Wiki notes: a minibinder for the methylene-tetrahydrofolate reductase C-terminal domain protein of Methanococcales

Gly100 of the target sits at the start of a helix, between Cys99 and Ala101, and has no side chain to cover its own backbone. It belongs to a binding site on the methylene-tetrahydrofolate reductase C-terminal domain-containing protein from Methanococcales, alongside an edge strand running from Ser117 to Ile126 and a scatter of lysines (Lys8, Lys16, Lys104, Lys127). The structures and outcomes below were all computed; nobody has measured how tightly any of these designs binds.

The target sequence, which may be one domain of the protein: MSVVTIKKEIDEIKKKLIEKDANSLMVIGCGKCAKSSKTGGPEEVIDIKEILSKNGFKIFKNENLPEVLDEGLCRYSDVQKLSEDIIDGSFDSILVLACGAGLKAISDNFNDKTIISGVNTIGIGIKENLVCLACGDCSFDNGICNRLSIIEEINNHLKKSYN

The binder was a 63-residue minibinder. Its first strand lay along the target's strand, with Phe4, Ile6 and Phe8 pairing backbone to backbone with the target's Ile126, Ile124 and Ile122. Its second helix crossed the Gly100 region. There the side chain of Asn54 hydrogen-bonded to the backbone of Gly100 and Ala101, and Gln61, near the helix end, made a dense set of polar contacts. Each design below changed the running best, which at the outset was this starting sequence: NKKFLILFVKEDDEIKMRVIDDKGNVKEIKDKAALRKELGDVASDDMVDMIMLNWIGAKLQHQ

The two are predicted to dock like this:
Amino acid sequence: MSVVTIKKEIDEIKKKLIEKDANSLMVIGCGKCAKSSKTGGPEEVIDIKEILSKNGFKIFKNENLPEVLDEGLCRYSDVQKLSEDIIDGSFDSILVLACGAGLKAISDNFNDKTIISGVNTIGIGIKENLVCLACGDCSFDNGICNRLSIIEEINNHLKKSYN
Amino acid sequence: NKKFLILFVKEDDEIKMRVIDDKGNVKEIKDKAALRKELGDVASDDMVDMIMLNWIGAKLQHQ
């Protein structure tokens, strides 16, 4: 089972952070589907932290805590353990770079924090690889699929929902 | 052996779930029972639960 995510535009994320009064922000990513979709792995966490820091947002740092859960945020027990291990709660908000299940797990375990998503969940492939939901011939990084009627529905979904 | 594609589609301020089979048949899924019926033996109970959690999360992500 492969969950496909796409990045939100940085201006959308910045607007949400301002609207929610995010004063100190923890960024956390997913080492599974979001890493494979190139929306929430280690590189994407580093990139978004740099962009937001340059835009005046305070990024919470703790050397003893992971910034990416390698097994993914959809592992509810791993997210629960993370919430129990955070003693320094000086951040007020969490930017989540993970699939919808991972977002839900963070939301459930960090009830006192403002939760902001940096991605949208657009689909799930059953018996498909991570880079293709239908035929395996494309990456959703480009938002374009070159196959028949199933491909036309996927392309229509991508154009309508995330433009 | 069966393959499925699940799309979370924004329509009328809602996030709807559509399932596409390997023949290109499309069905809108309205609840967990309908999802389980459509996927049949391909999806375990845990997989169905994970799909439902992703649907909830997709709705939260679009707020």
């Amino acid at each position: 089972m492969s969950v496909v995510t796409i990045k939100k535009e940085i201006d959308e994320i910045k607007k949400k952070l301002i609207e929610k009064d995010a004063n100190s922000l923890m960024v956390i990513g997913c080492g599974k589907c979001a890493k494979s979709s190139k929306t929430g792995g280690p590189e994407e966490v580093i990139d978004i932290k740099e962009i937001l820091s340059k835009n005046g947002f305070k990024i919470f740092k703790n050397e003893n805590l992971p910034e990416v859960l390698d097994e993914g945020l959809c592992r509810y027990s791993d997210v629960q353990k993370l919430s129990e291990d955070i003693i320094d709660g000086s951040f007020d908000s969490i930017l989540v770079l993970a699939c919808g299940a991972g977002l839900k797990a963070i939301s459930d375990n960090f009830n006192d924090k403002t939760i902001i998503s940096g991605v949208n969940t657009i689909g799930i492939g059953i018996k498909e690889n991570l880079v293709c939901l239908a035929c395996g011939d494309c990456s959703f990084d480009n938002g374009i699929c070159n196959r028949l009627s199933i491909i036309e529905e996927i392309n229509n979904h991508l154009k309508k929902s995330y433009n | 052996n069966k393959k499925f594609l699940i799309l979370f589609v924004k329509e009328d301020d809602e996030i709807k779930m559509r399932v596409i089979d390997d023949k290109g048949n499309v069905k809108e899924i309205k609840d967990k029972a309908a999802l389980r019926k459509e996927l049949g033996d391909v999806a375990s109970d845990d997989m169905v639960d994970m799909i439902m959690l992703n649907w909830i999360g997709a709705k939260l992500q679009h707020q």

In this binder, Leu5 to Ile together with Asn54 to Ser was predicted to reduce binding sharply, so the running best stayed as it was. Asn54 had packed against the target's Val3, Gly100, Ala101 and Ile124 besides bonding to the helix backbone. Ser54 made only slight contact with those four residues and lost both hydrogen bonds, probably because its side chain is shorter. Residue 5, on the first strand, moved its packing from the target's Leu133 to Leu130. The two substitutions were made together, so their effects cannot be separated here.

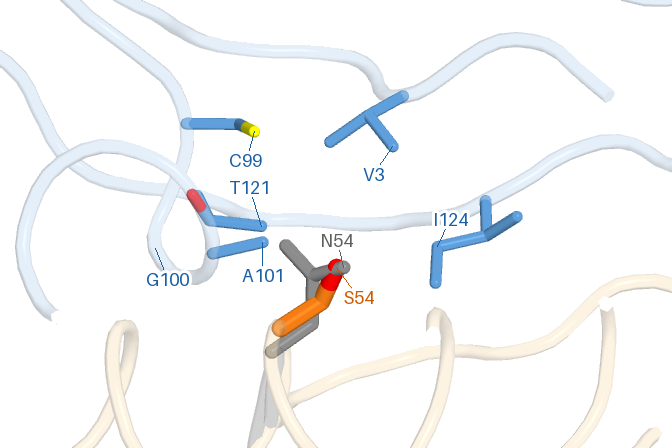
Asn54 to Ser in close-up, with the old side chain in gray, the new one in orange and the target's residues, including Val3, Gly100, Ala101 and Ile124, in blue. Here and below, any dashes link polar atoms that lie close in one sampled model; the text counts only contacts that most of the models share.

With Lys3 to Met, Leu7 to Phe and Gln61 to Ile, the predicted hold of the binder on the target loosened greatly, and the running best was kept. Lys3 had formed a salt bridge with the target's Glu128, Leu7 had lightly touched Ile122, Gly123 and Ile154, and the side chain of Gln61 had hydrogen-bonded to Ser117, Thr121 and the backbone of Ala98. The model of this variant was too uncertain to read new contacts from. One plausible reason is that Ile61 could not hydrogen-bond through its side chain in such a polar spot.

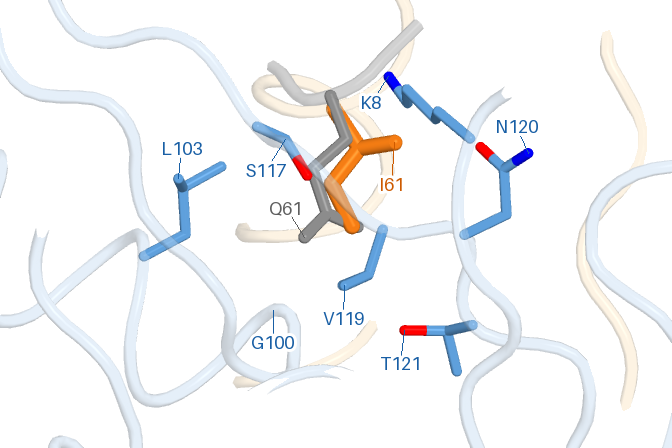
Gln61 to Ile in close-up, with the target's Lys8, Leu103, Ser117, Asn120 and Thr121 among the residues drawn.

Entry note: the Gly24 to Asp, Gly57 to Met variant of this binder was predicted to bind the target far less tightly than the running best, which therefore carried on unchanged. Gly24, on the third strand, had no lasting contact with the target. Gly57, on the second helix, lay lightly against the target's Gly100 and Leu103. No dependable arrangement came out of the modelling, but a long Met side chain may have been too large for a place where a glycine had fitted.

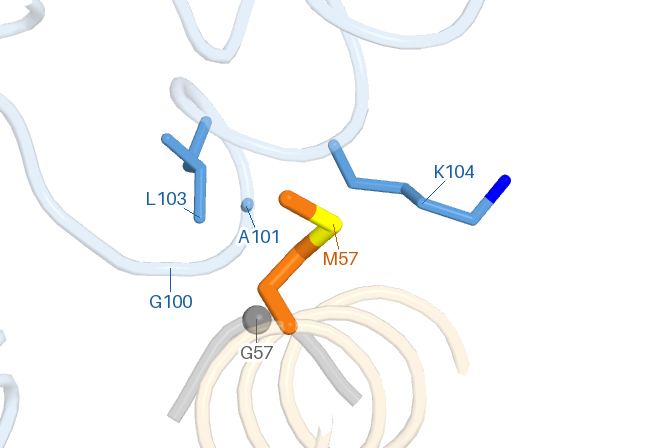
Gly57 to Met in close-up, laid onto the earlier design's pose, with the target's Gly100, Ala101, Leu103 and Lys104.

In this binder, Ile20 to Leu with Asn54 to His was predicted to reduce binding, and neither substitution was carried forward. Residue 20, on the second strand, had no steady contact with the target before or after. His54 still packed against the target's Val3, Ala101 and Ile124 and added Cys99, but it lost Gly100 and both hydrogen bonds to the helix backbone. Leu53 gained packing on Lys104. The likely reason is that His54 filled much of the space without replacing the lost polar contacts.

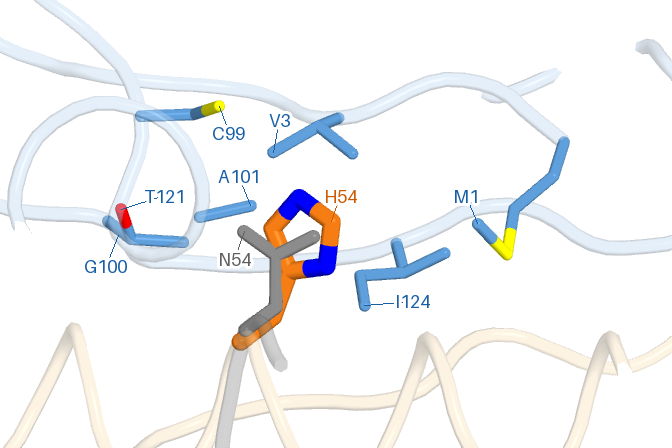
Asn54 to His in close-up, with the target's Val3, Cys99, Gly100, Ala101 and Ile124 among the residues drawn.

With Lys3 to Leu, Ile6 to Val and Ile51 to Leu, the predicted hold on the target loosened greatly, and the running best remained in place. Lys3 had been paired with Glu128. Ile6 had packed on the target's Ile124 and Ile126, and Ile51, on the second helix, had packed on Met1 and Ile124. The new arrangement could not be modelled reliably. Leu3 certainly could not keep a salt bridge with Glu128, which may have contributed, but three changes at once leave the cause open.

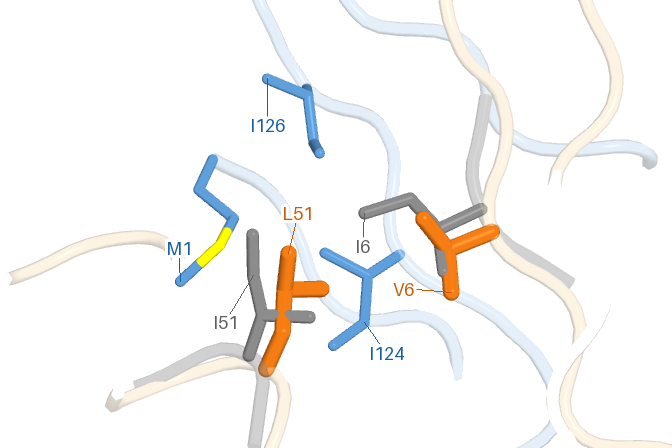
Ile6 to Val and Ile51 to Leu in close-up, with the target's Met1, Ile124 and Ile126.

Entry note: the Ile6 to Ala, Gln61 to Asp variant of this binder was predicted to bind the target far less tightly than the running best, so the latter was retained. Ala6 kept its backbone pairing with Ile124 but lost its packing on Ile124 and Ile126. Asp61 formed a salt bridge with the target's Lys8, yet gave up every other contact Gln61 had made. Elsewhere, the Lys3 salt bridge, the Phe4 backbone pairing and the Val42 packing on Lys127 were lost too, while Leu60 gained packing on Lys104. Both new side chains are smaller, which probably left less of the surface covered.

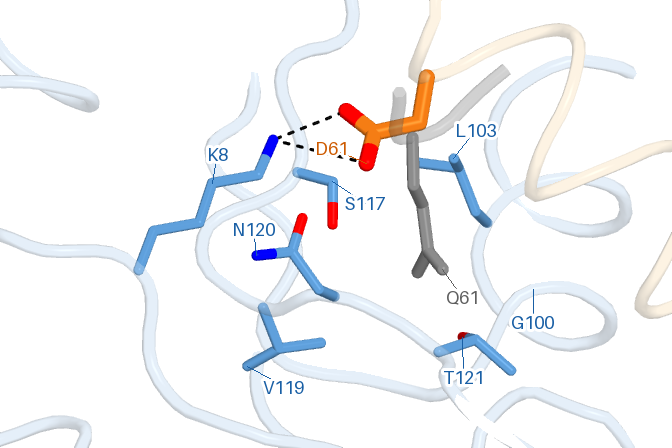
Gln61 to Asp in close-up, with the target's Lys8, Leu103, Ser117, Asn120 and Thr121 among the residues drawn.

In this binder, Ile6 to Arg, Asp21 to Ser and Leu53 to Lys were together predicted to reduce binding sharply, and the running best was left alone. Ile6 had packed between strands against Ile124 and Ile126, Leu53 had packed on Ala101, and Asp21 had no steady contact. The model gave no trustworthy view of the new side chains. A charged Arg6 would be expected to suit two isoleucines poorly.

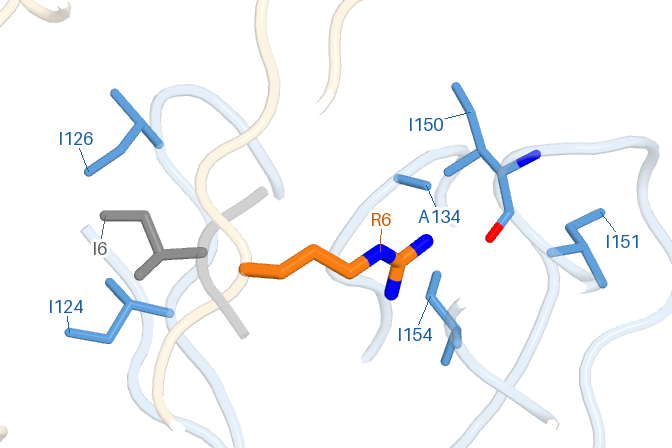
Ile6 to Arg in close-up, laid onto the earlier design's pose, with the target's Ile124, Ile126, Ile150 and Ile154 among the residues drawn.

With Lys3 to Tyr and Gln61 to Trp, the predicted hold of the binder loosened greatly, and neither substitution was kept. Tyr3 packed on Lys127 in place of the salt bridge with Glu128. Trp61 kept its backbone hydrogen bond to Lys8, but its side chain turned to Leu103, Lys104, Ser107 and Ile115, losing Ser117, Asn120 and Thr121. The whole binder shifted, and Phe4, Phe8 and Val42 each lost packing, while Asn54 gained Cys99. The size of Trp61 may have forced that shift.

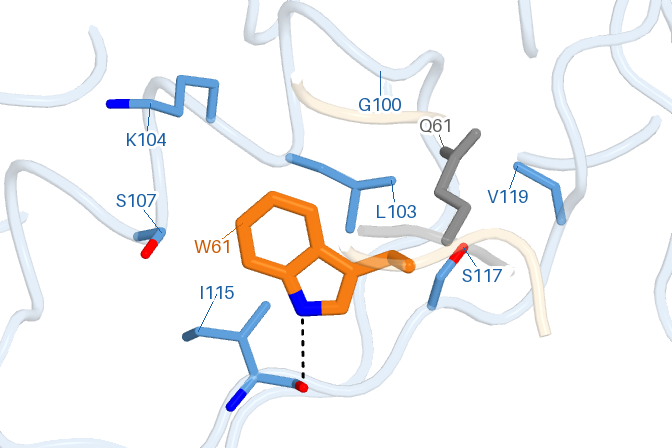
Gln61 to Trp in close-up, with the target's Leu103, Lys104, Ser107, Ile115 and Ser117 among the residues drawn.

Entry note: the Lys3 to Asn, Asn54 to Ile variant of this binder was predicted to bind the target about as tightly as the running best, which was not replaced. Asn3 touched Ile126, Lys127 and Glu128 only lightly. Ile54 lost the hydrogen bonds to Gly100 and Ala101 but still packed on Val3, Ala101 and Ile124. Leu53 gained Lys104 and Ala58 gained Thr121, while Phe4 lost its packing on Ile126. Ile54's greasy contact with Val3 and Ile124 may have made up for the missing polar ones.

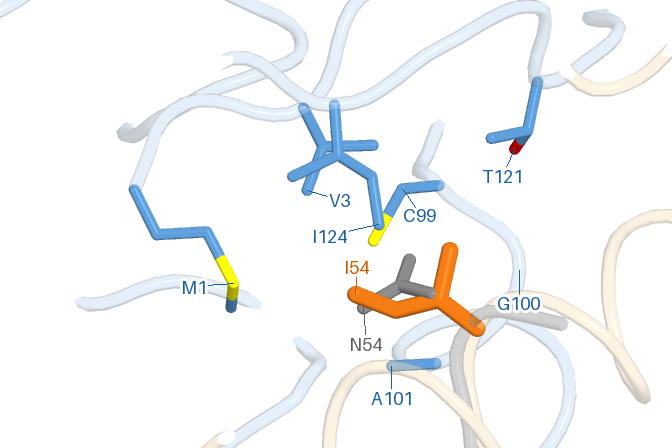
Asn54 to Ile in close-up, with the target's Val3, Gly100, Ala101 and Ile124 among the residues drawn.

In this binder, Leu53 to Ala with Gln61 to Glu was predicted to boost binding, and both substitutions were carried forward in a new running best. Ala53 still packed on the target's Ala101. Glu61 kept its backbone hydrogen bond to Lys8, its packing on Ser117 and Asn120, and its side-chain hydrogen bonds to Thr121, including that residue's backbone. It lost Leu103 and the side-chain bonds to Ala98 and Ser117. Glu61's negative charge near Lys8 may have helped, though no salt bridge was modelled, and the two changes were not tested apart.

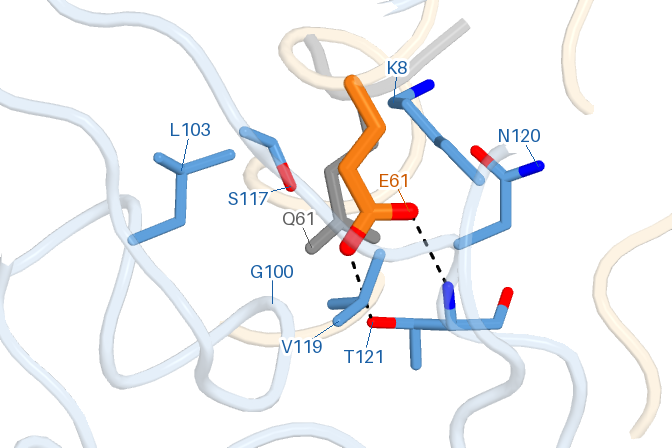
Gln61 to Glu in close-up, with the target's Lys8, Ser117, Asn120 and Thr121 among the residues drawn.

With Val9 to Ile and Ala53 to Glu, the predicted hold on the target loosened, and the running best kept Val9 and Ala53. Residue 9, on the first strand, had no steady contact either way. Glu53 gained packing on Lys104 and a salt bridge with it, but also lay close to the target's Asp108, which carries the same charge. Leu5 lost its packing on Ile154. Repulsion from Asp108 may have offset the new salt bridge.

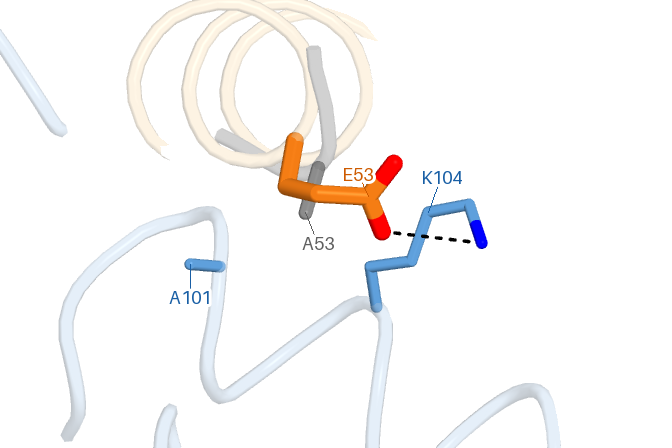
Ala53 to Glu in close-up, with the target's Ala101 and Lys104.

Entry note: the Leu7 to Trp, Glu61 to Ser variant of this binder was predicted to bind the target far less tightly than the running best, which held its place. Trp7 added Ile150 and Ile151 to the Ile154 contact Leu7 already had. Ser61 kept the backbone hydrogen bond to Lys8 and made side-chain bonds to Lys8 and Ser117, but lost its packing and its bonds to Thr121. The binder shifted, and Phe8 came away from Ile122. Ser61 was probably too short to reach all that Glu61 had.

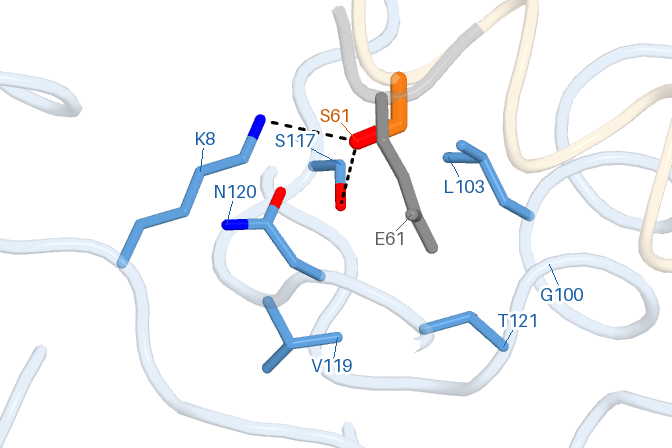
Glu61 to Ser in close-up, with the target's Lys8, Ser117, Asn120 and Thr121 among the residues drawn.

In this binder, Leu5 to Ile with Met47 to Gln was predicted to boost binding, and both were carried into a new running best. Ile5 packed on the same target residues as Leu5 had: Glu128, Leu130 and Ile154. Gln47, on the second helix, kept Met1 but lost Ile126, which Ile51 picked up. The contacts changed too little to explain the gain, or to assign it to either substitution.

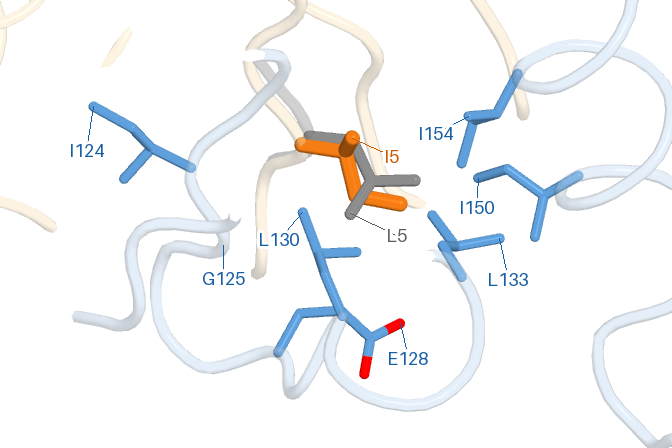
Leu5 to Ile in close-up, with the target's Glu128, Leu130 and Ile154 among the residues drawn.

With Arg18 to Val and Ile56 to Thr, the predicted hold of the binder loosened, and both changes were dropped. Residue 18, on the second strand, moved its packing from the target's His157 to Leu158. Thr56, on the second helix, still packed on Lys104. The larger change was at Ile5, which lost Glu128, Leu130 and Ile154 although it had not itself been altered. That loss probably mattered, but the contacts do not show which substitution caused it.

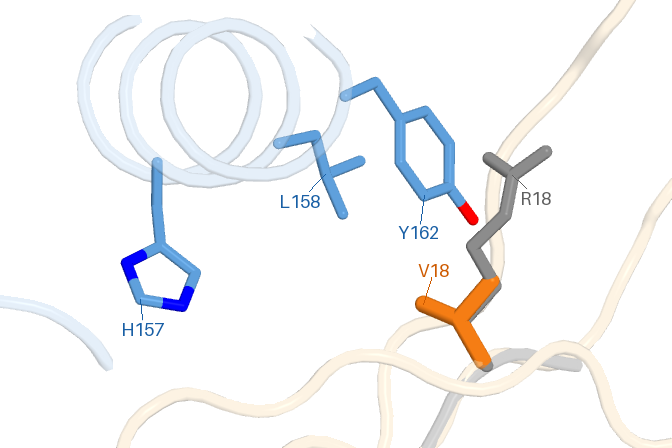
Arg18 to Val in close-up, with the target's His157, Leu158 and Tyr162.

Entry note: the Lys10 to Met, Met50 to Tyr variant of this binder was predicted to bind the target less tightly than the running best, and was set aside. Lys10, at the end of the first strand, had packed on Ser161 and hydrogen-bonded to it through its backbone; Met10 had no steady contact. Tyr50 kept Met1 and Cys74 and added Val3 and Ala101. Ile6, Leu39 and Glu61 each gained a contact, while Ile5 lost Glu128 and Ile51 lost Ile126. Losing the Ser161 anchor may have outweighed Tyr50's wider packing.

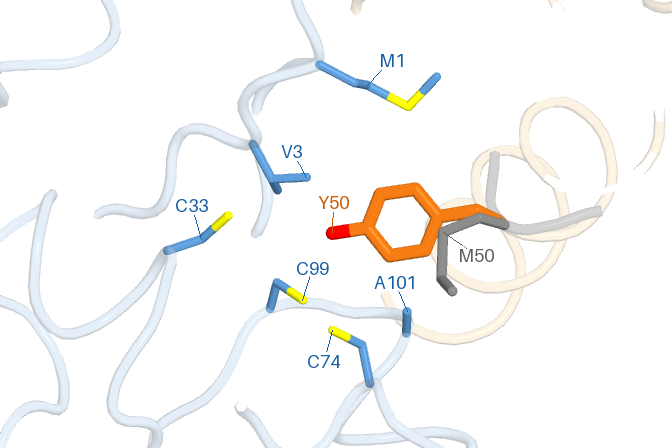
Met50 to Tyr in close-up, with the target's Met1, Val3, Cys74 and Ala101 among the residues drawn.

In this binder, Lys3 to Tyr, Val9 to Ile and His62 to Asn were together predicted to boost binding, and all three joined the running best. Tyr3 gave up the salt bridge with Glu128 but still packed on it and on Lys127, and Ile9 packed on His157 as Val9 had. Asn62 exchanged packing on Tyr162 for a hydrogen bond to Asn120. Asn54 gained Thr121, while Phe4 lost packing on Ile126 and Ile51 lost Met1. Tyr3's broad aromatic ring may have made up for the lost charge pair, but no single change can be credited.

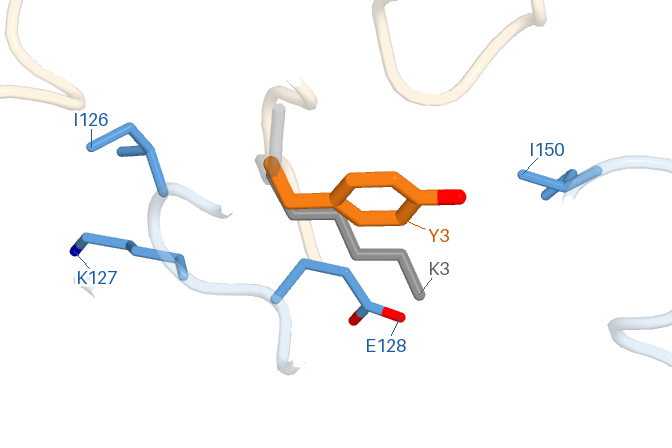
Lys3 to Tyr in close-up, with the target's Lys127 and Glu128 among the residues drawn.

That design was the best of the series, predicted to bind far more tightly than the start, with a confidently modelled interface. It carried Lys3 to Tyr, Leu5 to Ile, Val9 to Ile, Met47 to Gln, Leu53 to Ala, Gln61 to Glu and His62 to Asn: NKYFIILFIKEDDEIKMRVIDDKGNVKEIKDKAALRKELGDVASDDQVDMIMANWIGAKLENQ

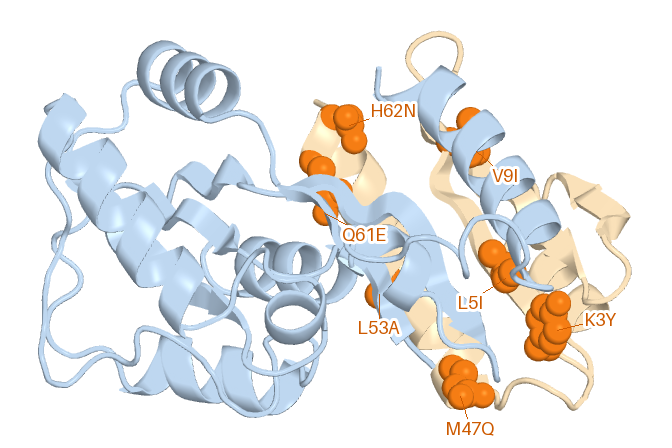
The whole final complex, with the target in pale blue, the binder in pale orange and the side chains that differ from the start as orange spheres.

What the predictions favor for this target is a binder strand paired with Ile122, Ile124 and Ile126, and a helix laid over Gly100 and Ala101. On the strand, position 6 wants a sizeable greasy side chain: Ala, Val and Arg all appeared only in much weaker designs, though always with other changes. Position 5 accepts Ile, and position 7 is best left as Leu, since Phe and Trp both came in much weaker combinations. Lys10 is worth keeping for its link to Ser161.

On the helix, position 61 seems the most demanding. It favors a polar side chain long enough to reach Thr121, as Glu and Gln do; Asp and Ser were probably too short, Ile lacks the polarity and Trp is bulky. Position 54 favors Asn, which bonds to the backbone of Gly100 and Ala101. Ile came out about equal alongside a change at position 3, while Ser and His came out weaker. Small Ala suits position 53 beside Ala101. Lys and Glu there appeared only in weaker designs, and Glu is the more suspect because its partner, Ile9, later featured in a stronger one. Gly57 is best left small.

At the edge, position 3 accepts Tyr against Lys127 and Glu128, but only in the right company, since the same substitution beside Trp61 fared badly. Most of these changes were tested in groups, so the advice for any one position remains tentative.